Target, an acyl carrier protein from Bacteroidota: MEIKEFIEKFAEIFDETDASTLTPETKFREIDEWSSISALGVIALADEEFDVELSGSELRQVNTIQELYNLISSK

Starting antibody Fv: VH: EVHLVESGGALVKPGGSLKLSCAASGFTGDIFFMSWVRQTPDKRLEWVATISDDEDETYYPDSVKGQFTISRDNAKNTLYLQMSSLKSEDTAMYYCSISGAYSGGYWGQGTSVTVSS VL: DVLMTQTPLSLPVSLGDQASISCKSSQSLDKKYVNFFFEWYLQKPGQSPKLLVYKISNLFSGVPDRFSGSGSGTDFTLKISRVEAEDLGTYYCFQWRHLPWAFGGGTKLEIK

This is the structural model for those sequences.
Amino acid sequence: MEIKEFIEKFAEIFDETDASTLTPETKFREIDEWSSISALGVIALADEEFDVELSGSELRQVNTIQELYNLISSK
Amino acid sequence: EVHLVESGGALVKPGGSLKLSCAASGFTGDIFFMSWVRQTPDKRLEWVATISDDEDETYYPDSVKGQFTISRDNAKNTLYLQMSSLKSEDTAMYYCSISGAYSGGYWGQGTSVTVSS
Amino acid sequence: DVLMTQTPLSLPVSLGDQASISCKSSQSLDKKYVNFFFEWYLQKPGQSPKLLVYKISNLFSGVPDRFSGSGSGTDFTLKISRVEAEDLGTYYCFQWRHLPWAFGGGTKLEIK
């Protein structure tokens, strides 16, 4: 999966945030809609699209969408 | 195994205050939420407060917003509910619960709050 | 606010019957990657509610496989293939997809 497709799927976690407002450099915790509930959505995305079990401690080690993509893809 | 034990329920007069506690043990998740849910005498269940595991986020329905305050002490693994300006409609069994990304909701046995003259 | 409507309110059964309980939400609960926000609970007489099903269809630990959950959008169903005495009590659906989070009004499963 390429980074552009990942960003489209990542945006599906949100109700109000559109993929067109996001870039690989976006710090995802600074998205206005971001919450601990969004973190549950990221864990579900990793499981459903990559068959990867992402922990909360792993998620805390990354800040940008690119870093998140690299983390999930490397597992 | 996960254990949740609520305490602090009492009979209080209208306008009074009460602080409930929930001692949690056995939970190992690293993204989770803790909540208070009440069951009124008619057996309806109502969600009343949730706090995130890092304590940064709290959620309340409008029915108790400004009246109840949820908090946690992570060092003690203890959840609290501070209730003020209590009314007769706050009479209920109060349950605490914990939910995580890979584990379902665990509930305690409840603690009873009665608001009556 | 999302309203959660359960039907029936009371479901009288004989042991061994199949049972089906419906929960309808006033708004769609669908969302990619967040569908684990729909749950079923059982409250047996004199006990606290216990989780049965999370993420619409996943059985919680220790729940027998005669229970099954299904649904999407606004329509959700809990089925029991063969009712046993231990299944009697009140069933509640719960959504935490949209604030404020809400339970259904309950369905009492009881002996005819």

The site centers on a helical hydrophobic patch formed by target Ile37, Ala39, Leu40, Ile43 and Ala44. Ser35 and Ser36 lie at one end and the acidic Asp47, Glu48 and Glu49 at the other, with Glu12 to Asp15 and Glu53 to Arg60 on the flanks. Numbering is sequential along each chain.

All structures and binding outcomes here are computed, and none has been tested experimentally. Each mutant is compared with the parent sequence, meaning the best design so far, and its substitutions are kept only if it takes over that role.

Heavy-chain I31L/E55G is predicted to bind more tightly and becomes the parent sequence. In CDR-H1, Ile31 lies against target Leu40, Ile43 and Gly56, whereas Leu31 trades Gly56 for Ala39. Branching farther from the backbone may help leucine fit the hydrophobic patch. Position 55 has no stable contact either way, though an indirect effect is possible.

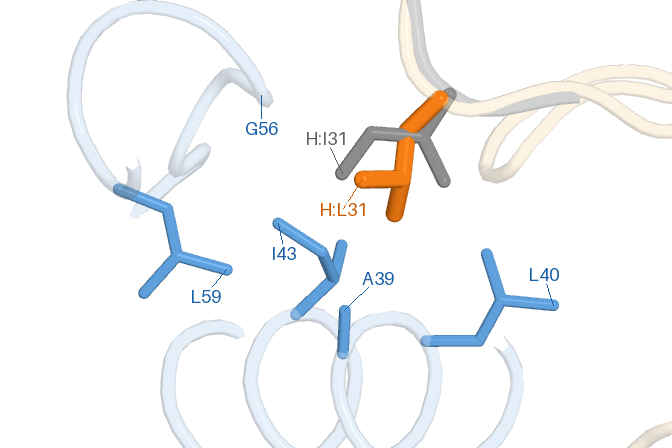
Heavy-chain I31L, with the old side chain in gray, the new one in orange, and target Ala39, Leu40, Ile43 and Gly56 in blue. In every panel, a dashed line is a polar contact in that particular model; some don't hold up in repeat predictions, and the text doesn't count them.

With light-chain K32G/F37S, predicted binding is weaker. Both CDR-L1 substitutions remove bulk: Gly32 only grazes target Glu12, and Ser37 gives up the phenyl ring's contact with target Ile37. Light-chain Tyr33 also loses its hydrogen bond to target Glu49. Removing a positive charge near target Lys9 apparently does not compensate.

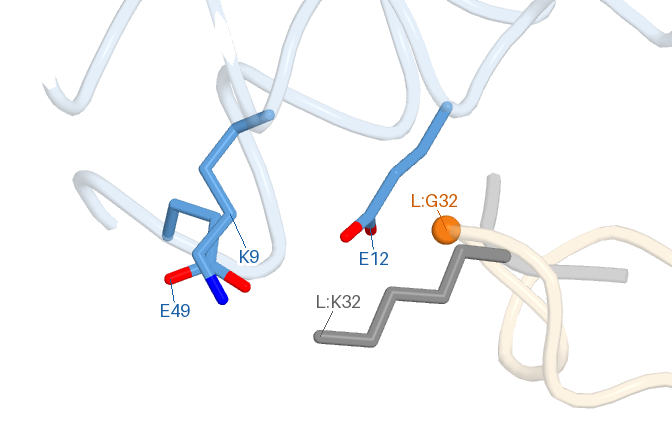
Light-chain K32G near target Lys9, Glu12 and Glu49.

Heavy-chain D30N/Y59V is inferior by the score. In the parent sequence, Asp30 hydrogen-bonds to the backbone of target Gly56 and Ser57 and forms a salt bridge with Arg60. Neutral Asn30 keeps none of this. Val59 still reaches target Ile37, but the pose shifts and heavy-chain Leu31 leaves target Ala39 and Leu40, suggesting that Asp30 helps position CDR-H1.

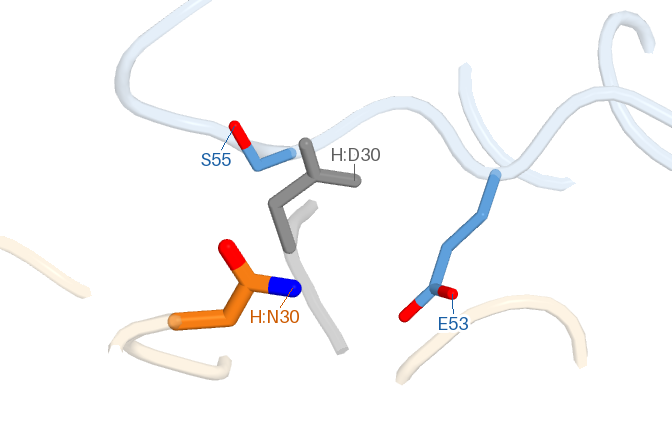
Heavy-chain D30N near target Glu53 and Ser55, with the old binder overlaid on the new pose.

Heavy-chain E57L with light-chain F36W/F37W/K55Y is predicted to bind much more weakly. Leucine cannot make the hydrogen bonds that CDR-H2 Glu57 forms with target Ser36. The tryptophans keep the old hydrophobic contacts, with Trp36 adding target Ala44, while Tyr55 loses a marginal approach to target Asp47. Losing polar partners probably outweighs any benefit from larger rings.

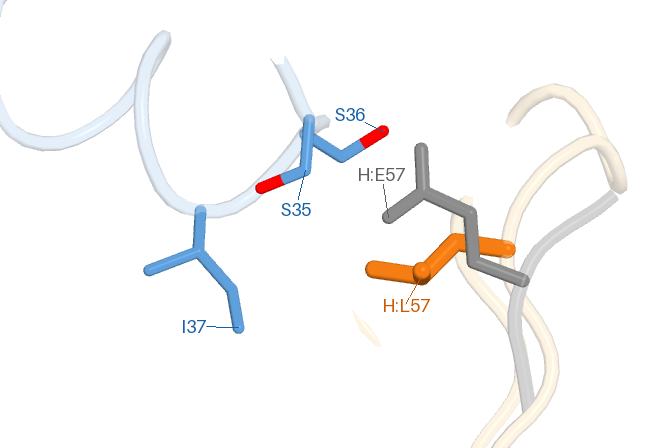
Heavy-chain E57L beside target Ser35, Ser36 and Ile37.

For heavy-chain F33L/E57D/A101V with light-chain F36Y, predicted binding is stronger, and all four substitutions carry forward. Light-chain Tyr36 moves from target Leu40 to Ala44, Asp47 and Glu48, hydrogen-bonding to both acids. In CDR-H3, Val101 covers target Leu40, Ile43 and Ala44, where alanine reached only Ile43. Heavy-chain Leu33 retains just the Leu40 contact, and the shorter Asp57 still bonds to target Ser36. The added hydroxyl and fuller hydrophobic coverage are both plausible contributors.

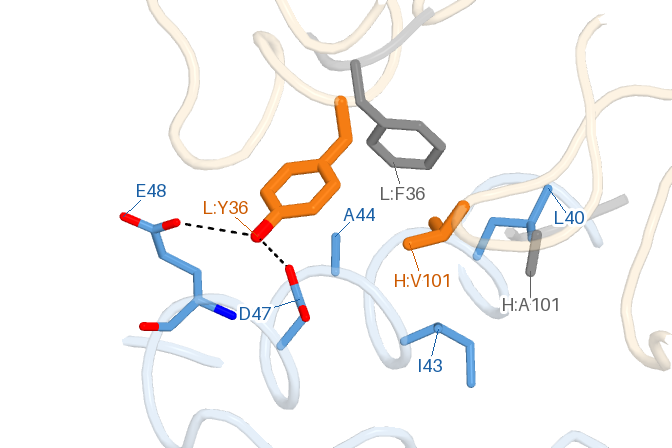
Light-chain F36Y and heavy-chain A101V with target Leu40, Ile43, Ala44, Asp47 and Glu48.

Heavy-chain G104K with light-chain K32P is predicted to bind more weakly. Light-chain Lys32 now has a salt bridge to target Glu49, which proline forfeits while staying against Glu12. Heavy-chain position 104 makes no lasting contact as either residue, but heavy-chain Leu31 slips off target Ala39 and Ile43, perhaps through altered loop shape.

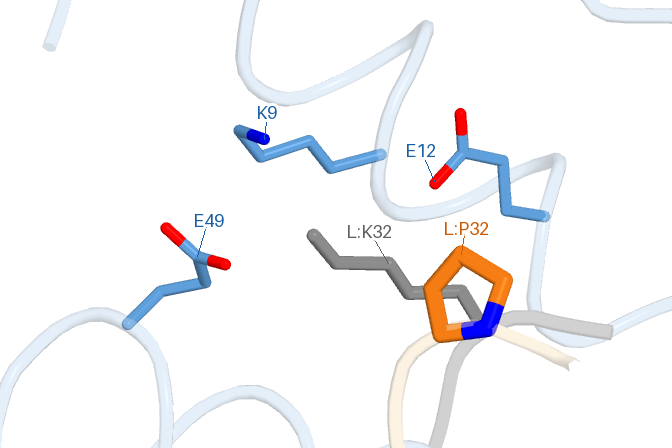
Light-chain K32P near target Lys9, Glu12 and Glu49.

Light-chain Y33K/Y36L is far inferior by the score. Tyr33 spans target Ile13, Ala44, Leu45, Glu48 and Glu49, and hydrogen-bonds to Glu49. Lys33 touches only Glu49 and sits near the like-charged target Lys9. Leu36 contacts target Leu40 and Ala44 but cannot bond to the acids. This edge seems to suit a broad ring with a hydroxyl better than charge or hydrophobicity alone.

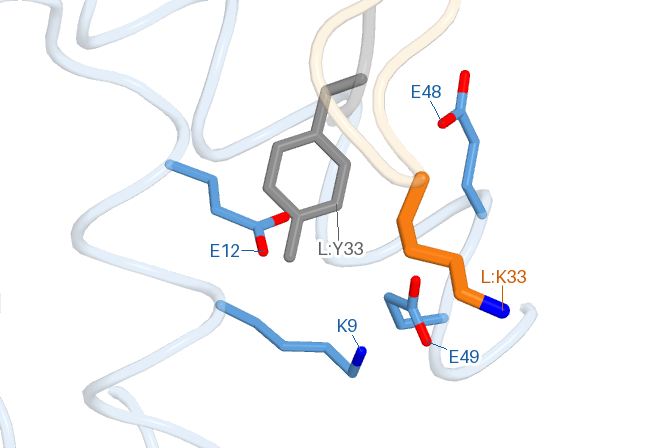
Light-chain Y33K near target Lys9, Glu12, Glu48 and Glu49, with the old binder overlaid on the new pose.

Heavy-chain D57N with light-chain W101V leaves predicted binding about the same, so the parent sequence stays. Asn57 loses the hydrogen bond to target Ser36, and Val101 in CDR-L3 no longer reaches target Ile37. Light-chain Phe37 picks up Ile37 instead, which may cushion the loss.

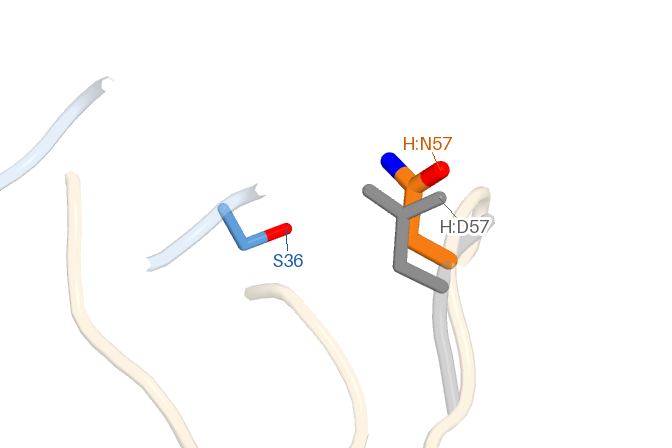
Heavy-chain D57N beside target Ser36.

Heavy-chain D57E/V101A/Y102P with light-chain Y36F gives much weaker predicted binding. Glu57 contacts target Ser36 more extensively, but CDR-H3 largely lets go. Ala101 only brushes target Leu40, and Pro102 loses the tyrosine's contacts with target Ile43, Asp47 and Glu53. Light-chain Phe36 returns to target Leu40, without bonds to the acids. Better contact at the serine end apparently cannot offset these losses.

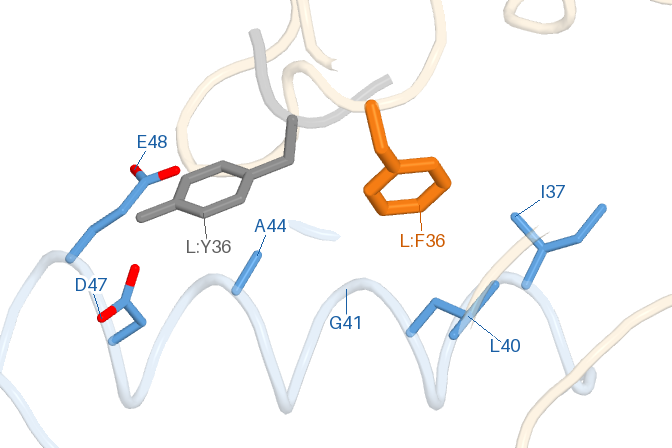
Light-chain Y36F with target Leu40, Ala44, Asp47 and Glu48.

Heavy-chain L33D/Y59W is far inferior by the score. The mutant has no reliable pose, so its contacts cannot explain the result. Chemically, Asp33 puts a charge where leucine met target Leu40, and Trp59 lacks the hydroxyl that tyrosine could offer target Ser36. Either might be disruptive.

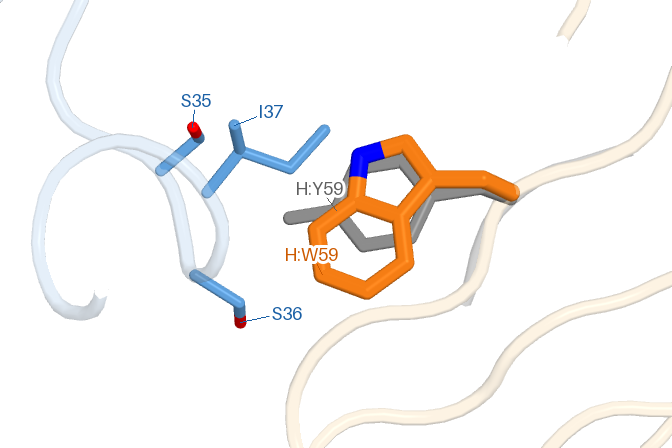
Heavy-chain Y59W near target Ser35, Ser36 and Ile37, with the mutant overlaid on the earlier pose.

Heavy-chain D30G/L31K with light-chain D30L/W101F is predicted to bind much more weakly. The pose shifts and both CDR-H1 positions disengage: Gly30 loses the bonds to the target's Gly56 and Ser57 backbone, and Lys31 leaves the hydrophobic patch. These look like the main costs, since light-chain Phe101 still meets target Ile37 and light-chain position 30 has no stable contact before or after.

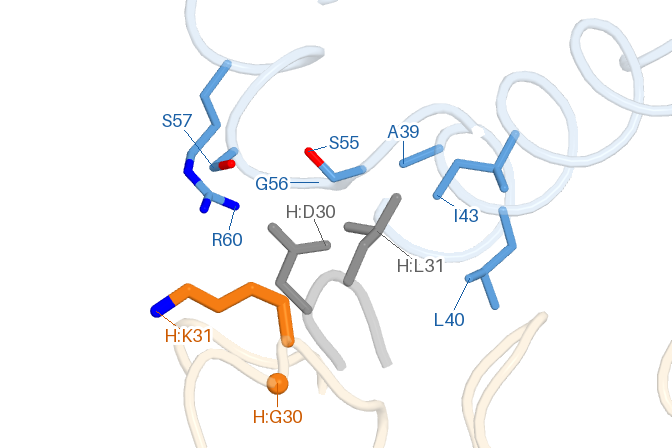
Heavy-chain D30G/L31K with target Ala39, Leu40, Ile43, Gly56 and Ser57.

Heavy-chain F32Y/Y102I with light-chain N35K/W101F is superior by the score and becomes the parent sequence. Light-chain Lys35 forms a salt bridge with target Glu48, where asparagine had no steady partner. Heavy-chain Ile102 stays against target Ile43 and Asp47, despite losing the Asp47 hydrogen bond and the Glu53 contact. Heavy-chain Tyr32 just grazes target Leu40, and light-chain Phe101 keeps target Ile37. The salt bridge is an appealing explanation, but it is not tested alone.

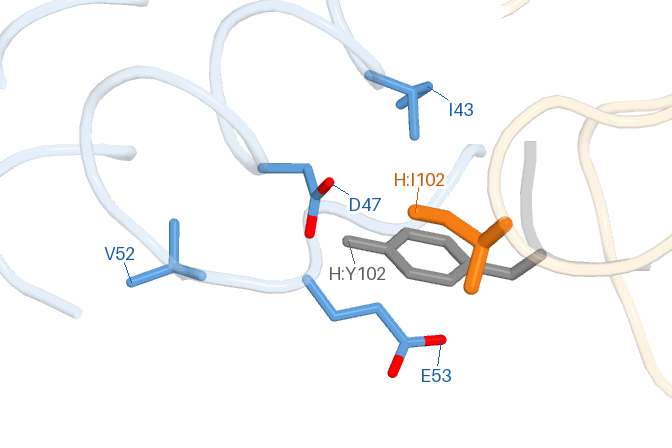
Heavy-chain Y102I near target Ile43, Asp47 and Glu53.

With heavy-chain D30Y and light-chain Y33H/Y36D/F101M, predicted binding is far weaker. Heavy-chain Tyr30 swaps the backbone bonds for target Glu53. In the light chain, His33 contacts only target Glu12, Asp36 brings a negative charge close to target Glu48, and Met101 scarcely reaches target Ile37. Lost aromatic coverage and charge repulsion probably compound each other.

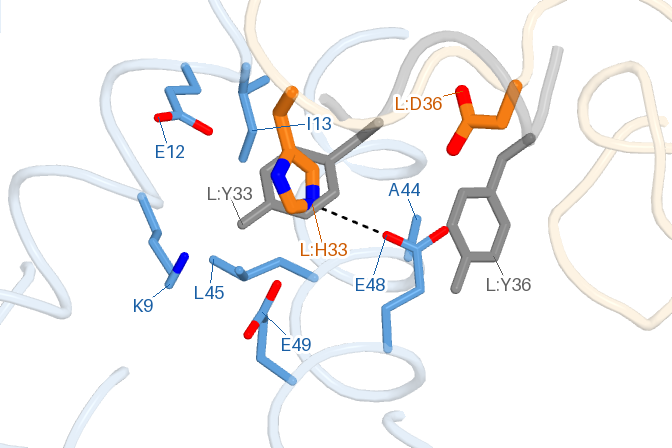
Light-chain Y33H/Y36D with target Glu12, Ile13, Ala44, Leu45, Glu48 and Glu49.

Heavy-chain Y59R with light-chain Y36F is predicted to bind more weakly. Phe36 preserves the packing against target Ala44, Asp47 and Glu48 but loses the hydrogen bonds, which suggests the hydroxyl matters. Arg59 also gives up tyrosine's bond to the target Ser36 backbone, so the cost may be shared.

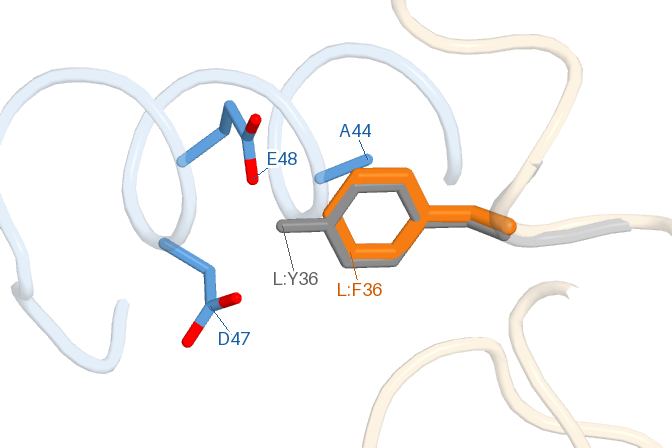
Light-chain Y36F against target Ala44, Asp47 and Glu48.

Heavy-chain L31I/I102Y with light-chain K32S/Y36F is much inferior by the score. Heavy-chain Tyr102 regains its bond to target Asp47, while Ile31 trades target Ala39 for Gly56. Light-chain Ser32 replaces the salt bridge to target Glu49 with a hydrogen bond to Glu12, and Phe36 again packs without bonding. A poorer match to the acidic edge is a likely contributor.

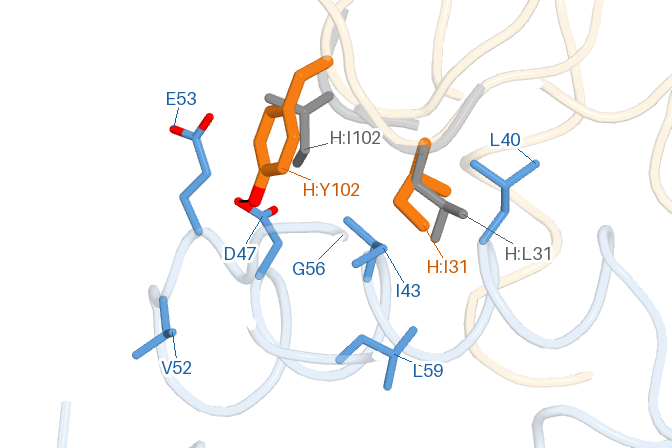
Heavy-chain L31I/I102Y with target Leu40, Ile43, Asp47, Glu53 and Gly56.

The best design overall carries heavy-chain I31L/F32Y/F33L/E55G/E57D/A101V/Y102I and light-chain N35K/F36Y/W101F. It is predicted to bind much more tightly than the starting Fv, with a confidently modelled interface.

Final sequence: VH: EVHLVESGGALVKPGGSLKLSCAASGFTGDLYLMSWVRQTPDKRLEWVATISDDGDDTYYPDSVKGQFTISRDNAKNTLYLQMSSLKSEDTAMYYCSISGVISGGYWGQGTSVTVSS VL: DVLMTQTPLSLPVSLGDQASISCKSSQSLDKKYVKYFFEWYLQKPGQSPKLLVYKISNLFSGVPDRFSGSGSGTDFTLKISRVEAEDLGTYYCFQWRHLPFAFGGGTKLEIK

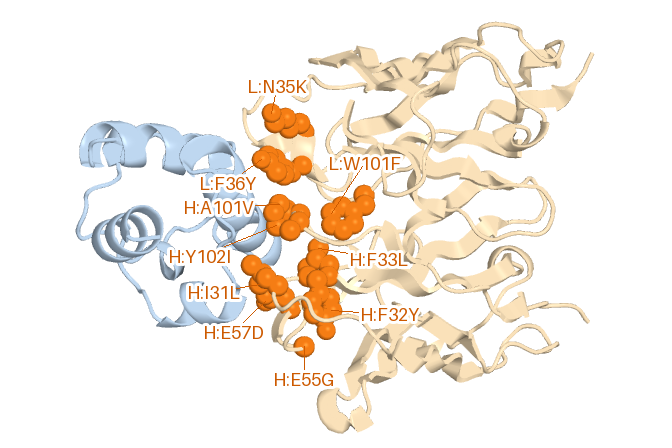
The final complex, with the target in pale blue, the binder in pale orange, and side chains that differ from the start as orange spheres.

Every mutant combines substitutions, so preferences at single positions remain inferences. The predictions favor aliphatic side chains over the target's Leu40 and Ile43 patch, supplied by heavy-chain Leu31, Leu33, Val101 and Ile102, with light-chain Phe37 and Phe101 covering target Ile37.

At the acidic edge, they favor light-chain Tyr33 and Tyr36, which both pack and hydrogen-bond, supported by light-chain Lys32 and Lys35 pairing with target Glu49 and Glu48. On the flanks, they favor heavy-chain Asp30 against the target's Gly56 and Ser57 backbone, and heavy-chain Tyr59 at target Ser36. Heavy-chain 57 and light-chain 101 appear to allow some variation.

The changes to avoid, going by these predictions, are charges on the hydrophobic patch, an acid facing target Glu48, shrinking the CDR-H3 contact residues to alanine or proline, and replacing either CDR-L1 tyrosine.